# Side-chain replacements in a nanobody against a Cytophagales DNA-binding protein

A helical aspartate, paired with a nanobody arginine in a salt bridge, was the most distinctive residue of the site on the target, a DNA-binding protein from Cytophagales. All structures and changes in binding described here came from prediction, not measurement.

Target sequence, possibly a single domain: MLHLLKKAQTGVRTREDVYTEFKTLVNMSPLELENWLETKTSRTPGQDTCESELVIDKKISRKLIKILLKKKIMLTKGEYECMDTIVNHINQLYNHKPTNDILVSNWRYALMNLGHDPLKVLEN

Starting nanobody: QVQLVESGGGLVQPGGRLRLSCAASGFTNPPFTMQWYRQSPGTERELVAAINTLNGRTDYGDSVKGRFTISRDNAKTTVYLEMNSLKPEDTATYYCSALGSGQRYWGRGTQVTVSS

This is the structural model for those sequences.
């Protein structure tokens, strides 16, 4: 009973919440992301069958580039759904952050396929 | 289970100060966006302050800029709201909120009353 009094209540995640999180987490420019996706290294996540959560569909990464080139007012319902998917996937990958060797990890490379480079994150 | 527990509310005179705390627990990863909202009876909740825990960026509502400061203790996953130069119109229930894990989370709120 008393533990339930401290439980946080959940609210509906709005399009504005999705946009806020997307702008927070996606820290690669369209040019950086396009150049990254041309590398062999961007394709290494998920080559081991035990790493299926690291596999990022290239269609999502290319749709992300298109989203980044649009003004906010031009974003469609489908693009907000894509942004929501990307934000959720980045959060899921952070559940499995490696303790070392981040620079050359498939974890980092998978995040970069979603437009997020963890090496750009400020330590707080 | 996710918990957001506010503390530090109370009764204070105009011109006074208070420090609110929000202890976050039960998240698999610390939330990337943490916020303070407030609500007076008969009004909608309004954003007071926000902090991006990845890059340290802060934002404030216009009515509190220069008077309130949001900050975070990364080691304890605690967010603070330092409130200075308090006015009667700051009287409200203050809610901690977090964006993460696909949802928005709310604490139960803590009352701040600014009155002579």
């Amino acid at each position: 009973m008393l533990h339930l009094l401290k439980k946080a209540q959940t609210g509906v995640r709005t399009r504005e919440d999705v946009y806020t999180e997307f702008k927070t987490l996606v820290n690669m420019s369209p040019l950086e992301l396009e150049n990254w996706l041309e590398t062999k290294t961007s394709r290494t996540p998920g080559q081991d069958t035990c790493e299926s959560e690291l596999v990022i569909d290239k269609k999502i990464s290319r749709k992300l580039i298109k989203i980044l080139l649009k003004k906010k007012i031009m974003l469609t319902k489908g693009e907000y759904e894509c942004m929501d998917t990307i934000v959720n996937h980045i959060n899921q990958l952070y559940n499995h952050k490696p303790t070392n060797d981040i620079l050359v990890s498939n974890w980092r490379y998978a995040l970069m396929n979603l437009g997020h480079d963890p090496l750009k994150v400020l330590e707080n | 289970q996710v918990q957001l527990v506010e503390s530090g509310g109370g009764l204070v005179q105009p011109g006074g100060r208070l420090r609110l705390s929000c202890a976050a627990s039960g998240f698999t990863n610390p939330p990337f966006t943490m916020q303070w909202y407030r609500q007076s009876p008969g009004t909608e909740r309004e954003l007071v302050a926000a902090i991006n825990t990845l890059n340290g960026r802060t934002d404030y509502g216009d009515s509190v800029k220069g008077r309130f400061t949001i900050s975070r203790d990364n080691a304890k996953t605690t967010v603070y709201l330092e409130m200075n130069s308090l006015k009667p119109e700051d009287t409200a229930t203050y809610y901690c909120s977090a964006l993460g894990s696909g949802q928005r989370y709310w604490g139960r709120g803590t009352q701040v009353t600014v009155s002579s």

Residues were numbered sequentially along each chain, without an antibody scheme. In the starting model, the binder's framework and CDR3 lay along the target's N-terminal segment, with backbone hydrogen bonds to target A8, Q9 and G11. CDR3 also met the helix bearing that aspartate, D17, and its neighbour E21, while CDR1 and CDR2 reached target T24, L25, Y94 and V121. Each candidate was built from, and compared with, the parent, meaning the best design up to that point. All replacements were in the binder.

## L54F

In CDR2, L54 rested against target V121 and shared a backbone hydrogen bond with target L122. With phenylalanine there, the candidate ranked lower than the parent. Its placement on the target was uncertain, but the ring may have been too bulky for the space leucine occupied.

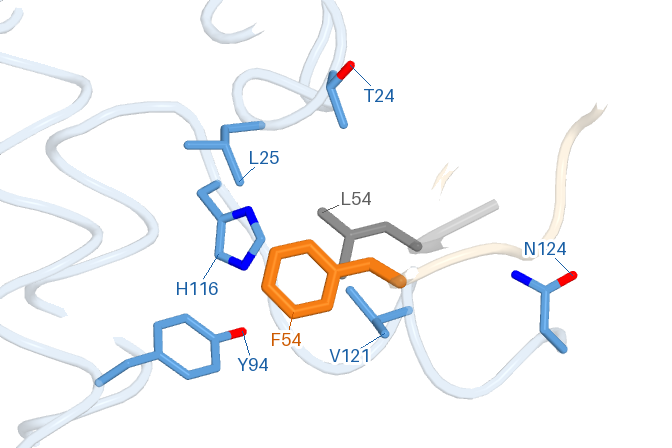
L54F near target T24, L25 and V121, with the old side chain in gray, the new one in orange and target residues in blue. Each close-up shows one of several predicted models, with close polar atoms joined by dashes; the text goes by what most predictions agree on, which may be fewer bonds.

## L99K

Lysine replaced CDR3 residue L99, which lay against target D17 and E21. Predicted binding was greatly reduced, and no reliable binding mode emerged. Although lysine complements acids in charge, the position may have needed a branched nonpolar group against the hydrocarbon portions of those side chains.

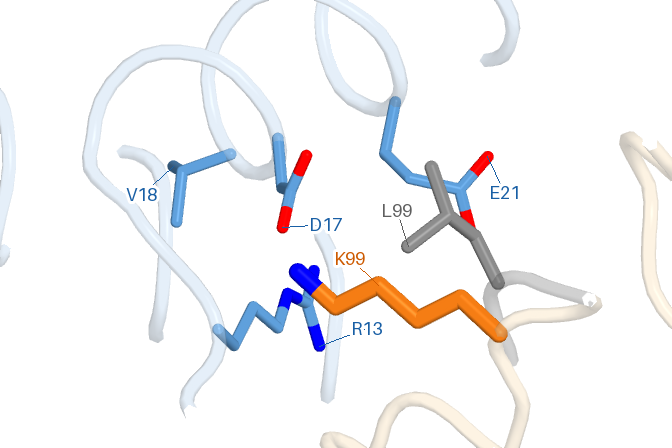
L99K laid onto the parent's pose, with target R13, D17, V18 and E21.

## T28L and L99P

This candidate altered CDR1 residue T28, which grazed target N95, together with L99 beside target D17 and E21. It underperformed severely in silico and could not be placed with confidence. Proline may have distorted the base of CDR3, although its effect was not separated from that of T28L.

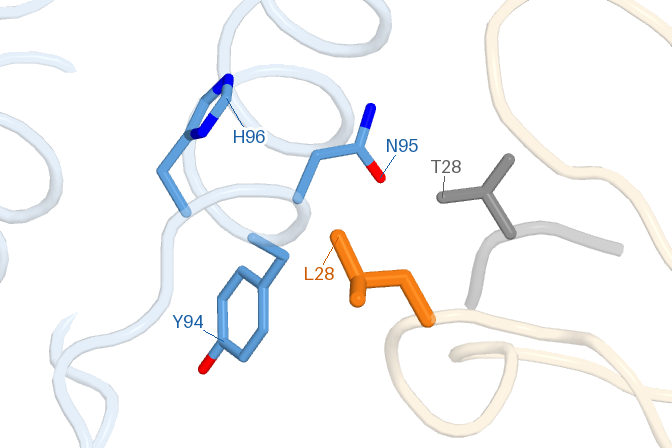
T28L beside target Y94, N95 and H96.

## L99M, G100S and G102S

Within CDR3, L99 contacted target D17 and E21, G100 brushed target E21, and G102 lightly touched target R13 and N88. Replacing all three gave a much lower-ranking candidate with no dependable pose. Methionine kept the nonpolar character, so its different shape or the loss of glycine flexibility could have been responsible.

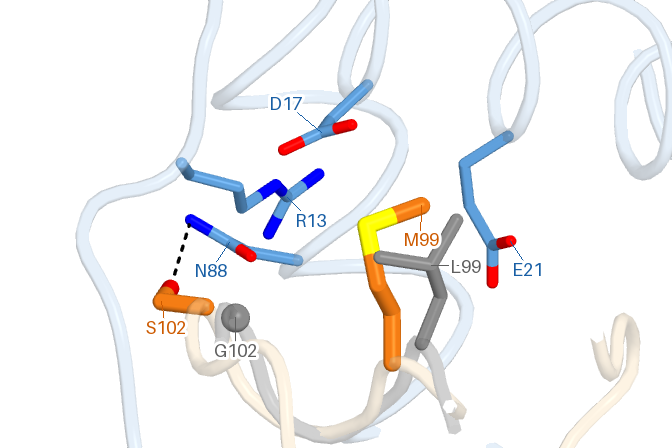
L99M and G102S among target R13, D17, E21 and N88.

## L54N

Asparagine took the place of L54, the CDR2 neighbour of target V121 and L122. The modelled interface deteriorated sharply, leaving the new contacts undefined. Because asparagine is close to leucine in size but polar, the result suggested that nonpolar contact with target V121 mattered.

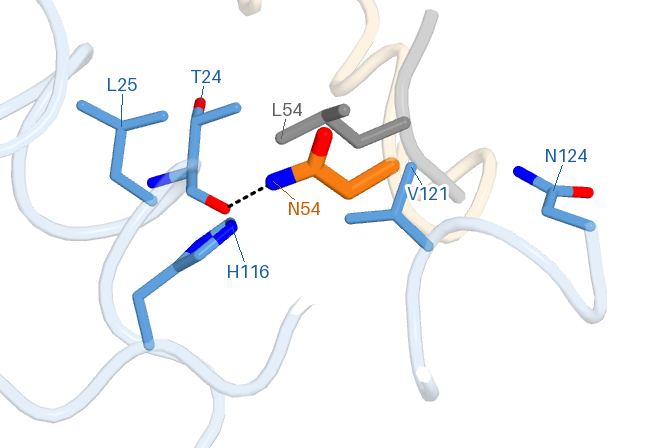
L54N near target T24, L25, H116 and V121.

## G56S

Serine was introduced at G56, a CDR2 position without persistent target contact. Predicted binding was essentially unchanged, and the parent was retained. The serine likewise made no lasting contact, which probably explained the tolerance. Hydrogen bonds appeared between binder G102 and target R13, and between binder R108 and the backbone of target L5, without a net benefit.

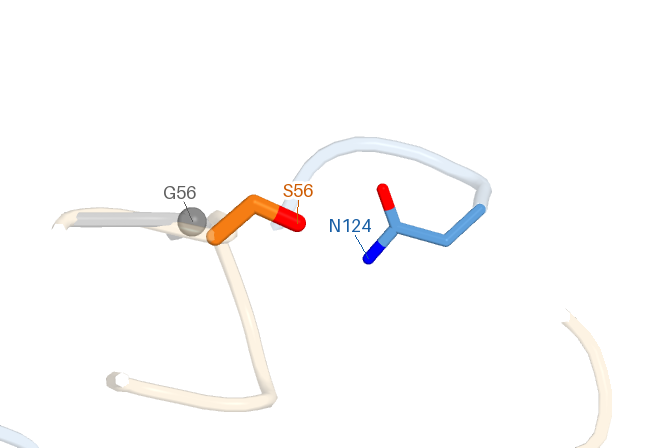
G56S shown with target N124.

## N29F, T53L and Q103R

In CDR1, N29 lay against target Y94 and hydrogen-bonded to its backbone and to target N95. CDR2 residue T53 had no stable partner, and CDR3 residue Q103 touched target T10. The triple replacement underperformed the parent in silico. Its pose was unresolved; losing the asparagine's hydrogen bonds was one possible cost, but no single replacement could be blamed.

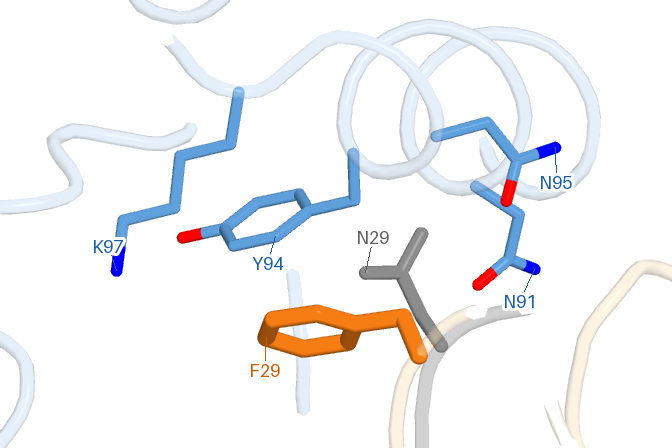
N29F beside target N91, Y94, N95 and K97.

## T33V, S101N and Y105F

CDR1 residue T33 hydrogen-bonded to target E21, while in CDR3 S101 skimmed target N91 and Y105 covered target A8 and T10. With all three replaced, predicted binding was improved, and the candidate became the parent.

Binder V33 nestled against target T20, E21 and T24, N101 had no consistent contact, and F105 kept the tyrosine's partners. Exchanging threonine's hydroxyl for a methyl group plausibly gave a better nonpolar fit to the helix, although the individual contributions were not isolated.

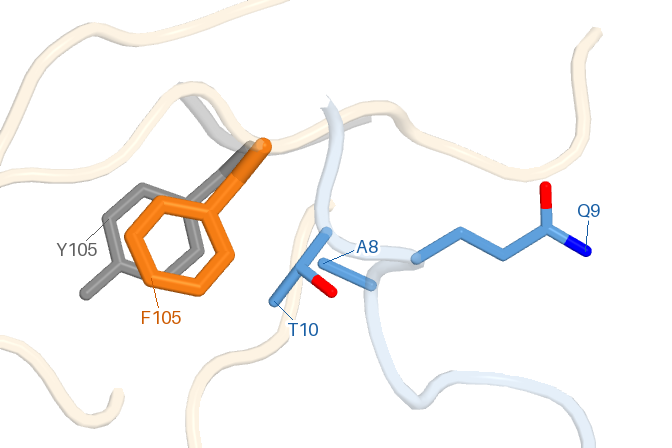
Y105F alongside target A8, Q9 and T10.

## R104L

Leucine replaced R104, the CDR3 residue that formed the salt bridge with target D17 and a backbone hydrogen bond with target G11. The candidate ranked far lower and lacked a well-defined pose. Leucine can offer the same backbone groups but no charge, which pointed to the salt bridge as the likely loss.

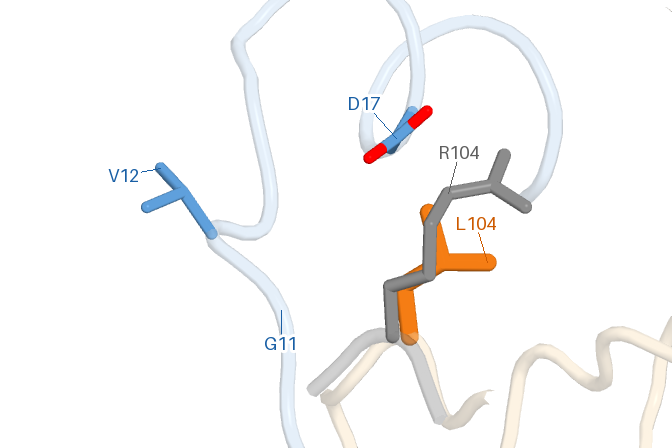
R104L laid onto the parent's pose, with target G11, V12 and D17.

## N29L and L99R

In the parent, binder N29 contacted target Y94 and hydrogen-bonded to target N95, and binder L99 lay across target D17, T20 and E21. Replacing both strongly reduced predicted binding. No contacts could be assigned, but the resemblance to L99K suggested that a long cation again suited position 99 poorly; N29L may have added to the loss.

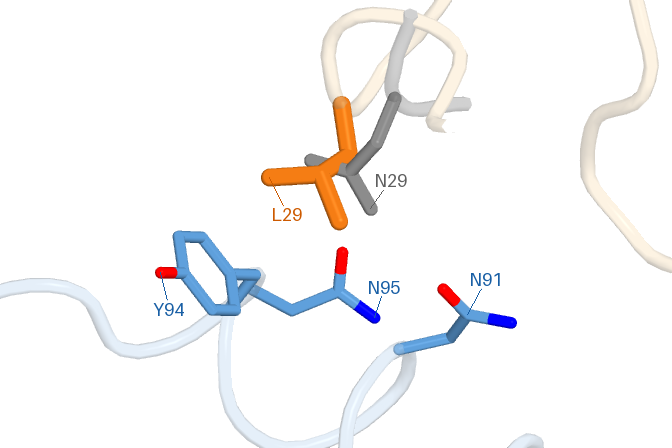
N29L near target N91, Y94 and N95.

## G100D

Aspartate was placed at CDR3 residue G100, which made only marginal contact with target E21. The modelled interface deteriorated greatly, and the binder's position became uncertain. Repulsion from that glutamate was a plausible cause, as was a loop conformation that left little room for any side chain.

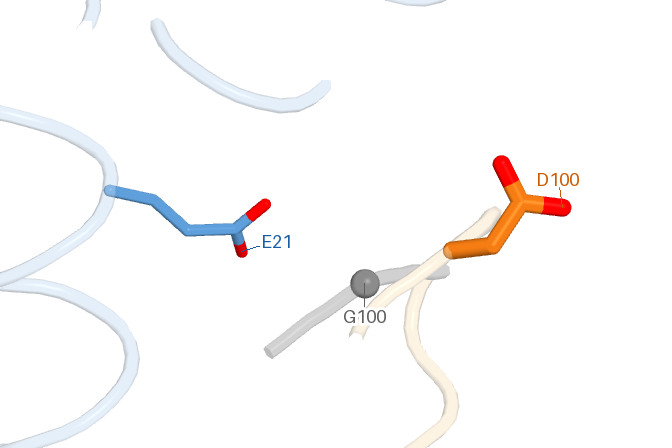
G100D next to target E21.

## N55L

CDR2 residue N55, at the fringe of target V121 and N124, became leucine. This candidate ranked below the parent, even though L55 settled against target V121. The contacts did not explain the decline.

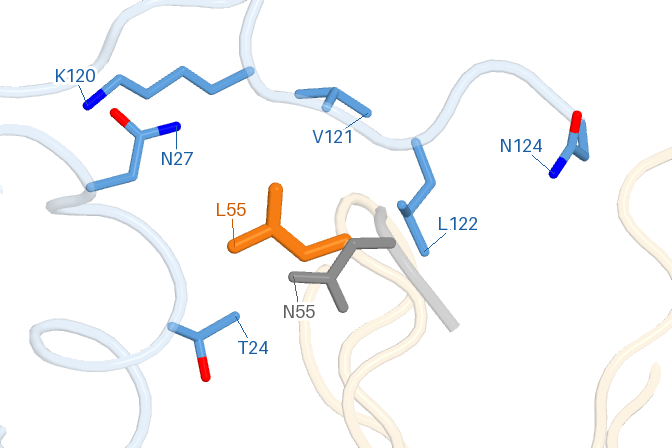
N55L among target K120, V121, L122 and N124.

## G100L and F105Y

Leucine replaced G100 at the edge of target E21, and F105, over target A8 and T10, reverted to tyrosine. The pair underperformed by a wide margin in silico, with no trustworthy pose. Tyrosine had been compatible with the starting interface, so G100L was the likelier cause. Taken with G100D, this suggested a need for glycine's small size or flexibility.

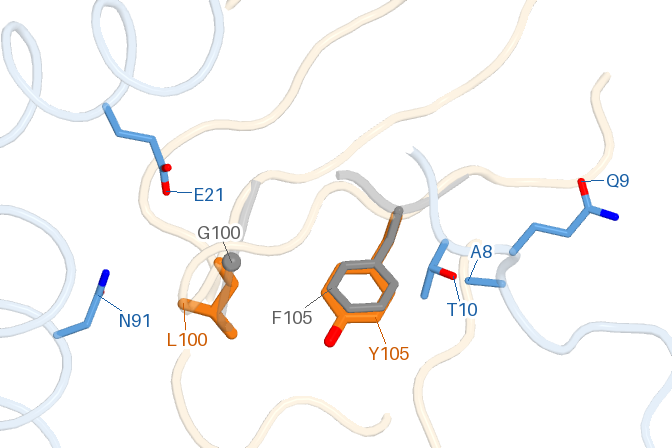
G100L and F105Y with target A8, T10, E21 and N91.

## L54D and L99R

Charged residues replaced two binder leucines, L54 against target V121 and L99 against target D17, T20 and E21. Predicted binding fell steeply, and the complex could not be modelled reliably. Since polar replacements had fared poorly at each position alone, either change could have removed important nonpolar contact.

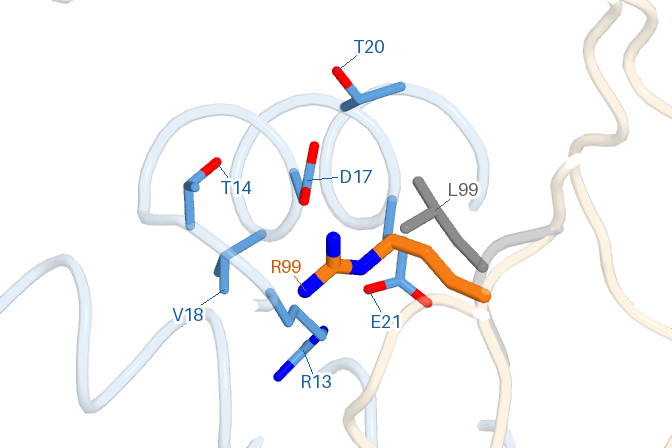
L99R laid onto the parent's pose, with target R13, D17, T20 and E21.

## F32P

Proline replaced CDR1 residue F32, whose ring touched target L25, N91 and Y94. The candidate outperformed the parent in silico and was carried forward.

Binder P32 sat against target T24 and L25. Binder L54 also gained contact with both and recovered its backbone hydrogen bond to target L122. Meanwhile, binder N29 lost its hydrogen bond to target N95, and binder V33 lost contact with target E21. The smaller, more rigid proline may have let CDR1 and CDR2 close together around target T24 and L25.

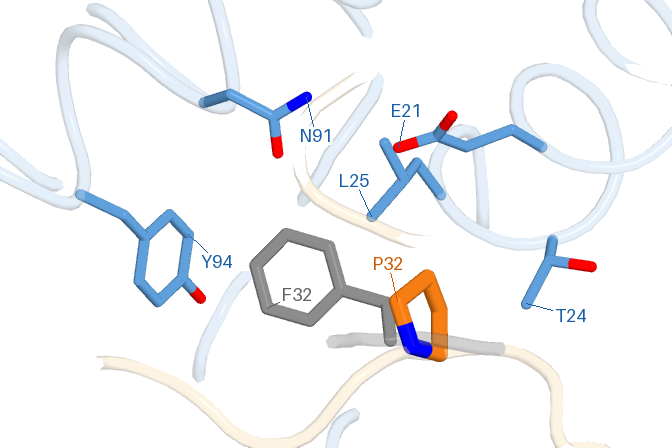
F32P among target T24, L25, N91 and Y94.

## N29F and P30R

In CDR1, N29 now simply leaned on target Y94, and P30 had no regular partner. When both were replaced, the modelled interface improved, and this candidate became the parent.

Binder F29 stayed against target Y94, and R30 hydrogen-bonded to the backbone of target L122. Binder T28 gained contact with target N95, whereas V2 lost its nonpolar contact with target A8, and L99 and N101 lost contacts with target E21. The aromatic pairing, the arginine's long reach, or both could have accounted for the gain. N29F had earlier appeared in a lower-ranking candidate, so the accompanying residues evidently mattered.

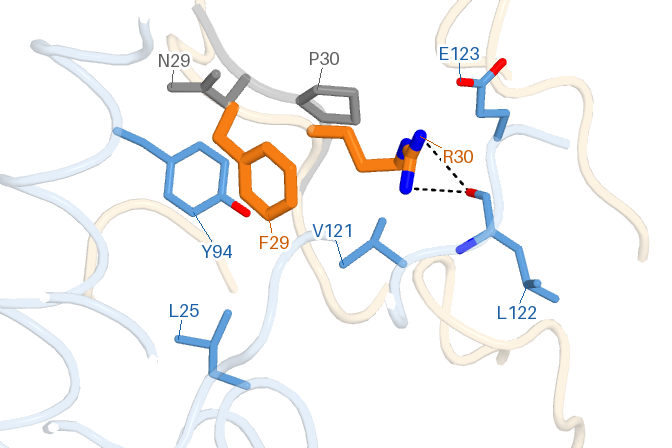
N29F and P30R near target L25, Y94, V121 and L122.

## T53V and F105W

These replacements affected CDR2 residue T53, which still lacked a stable contact, and CDR3 residue F105, which rested on target A8. Predicted binding was reduced, and the parent was kept.

Binder V53 remained unengaged, while W105 reached target A8 and T10. Binder L99 and N101 regained contact with target E21, but T28 and F29 lost their contacts with target N95 and Y94, respectively. The larger ring may have shifted the nanobody at CDR1's expense, although an effect of T53V could not be excluded.

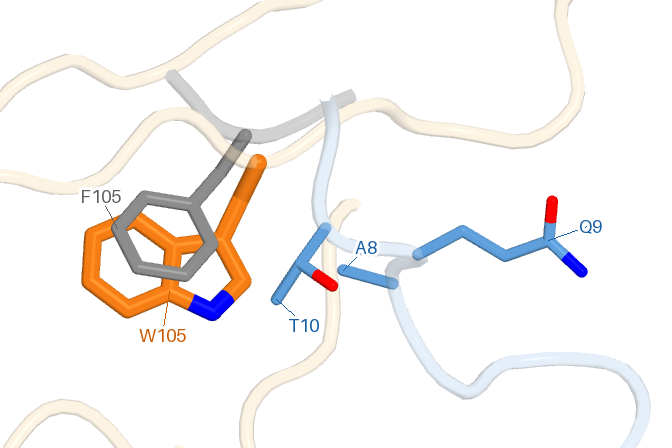
F105W alongside target A8, Q9 and T10.

## The final design and what the predictions favored

The best design carried N29F, P30R, F32P, T33V, S101N and Y105F. It ranked far higher than the starting nanobody, and its interface was predicted with confidence.

Final sequence: QVQLVESGGGLVQPGGRLRLSCAASGFTFRPPVMQWYRQSPGTERELVAAINTLNGRTDYGDSVKGRFTISRDNAKTTVYLEMNSLKPEDTATYYCSALGNGQRFWGRGTQVTVSS

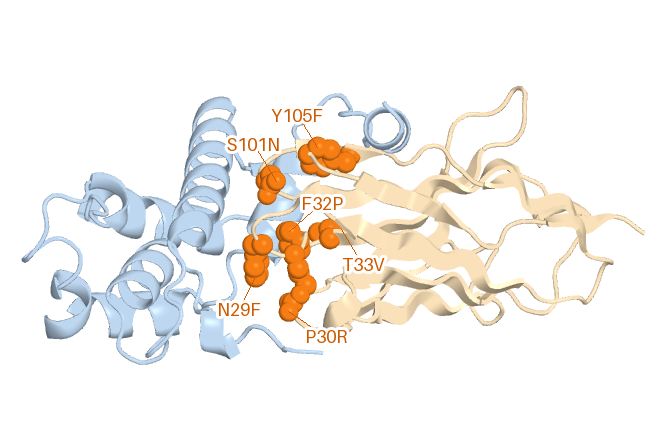
The whole final complex, with the target in pale blue, the binder in pale orange and side chains that differ from the start as orange spheres.

The predictions favored a binder that followed the target's N-terminal loop through backbone hydrogen bonds, from V2, W106 and R104 to target A8, Q9 and G11, respectively, with the ring of F105 over target A8. At the acidic helix, they favored arginine at binder position 104 to pair with target D17, leucine at 99 against target D17 and T20, and glycine at 100.

Around target T20, T24, L25 and V121, the preferred binder side chains were compact and nonpolar: P32, V33 and L54. Binder F29 against target Y94 and R30 reaching the backbone of target L122 completed the interface. Among the retained replacements, only F32P was tested alone; the others were supported as groups.

The predictions argued against a positive charge at binder position 99 despite the nearby acids, a polar or aromatic residue at 54, added side chains at 100, and leucine at 55 or 104. Tryptophan at 105 was also disfavored, though it was tested only together with T53V.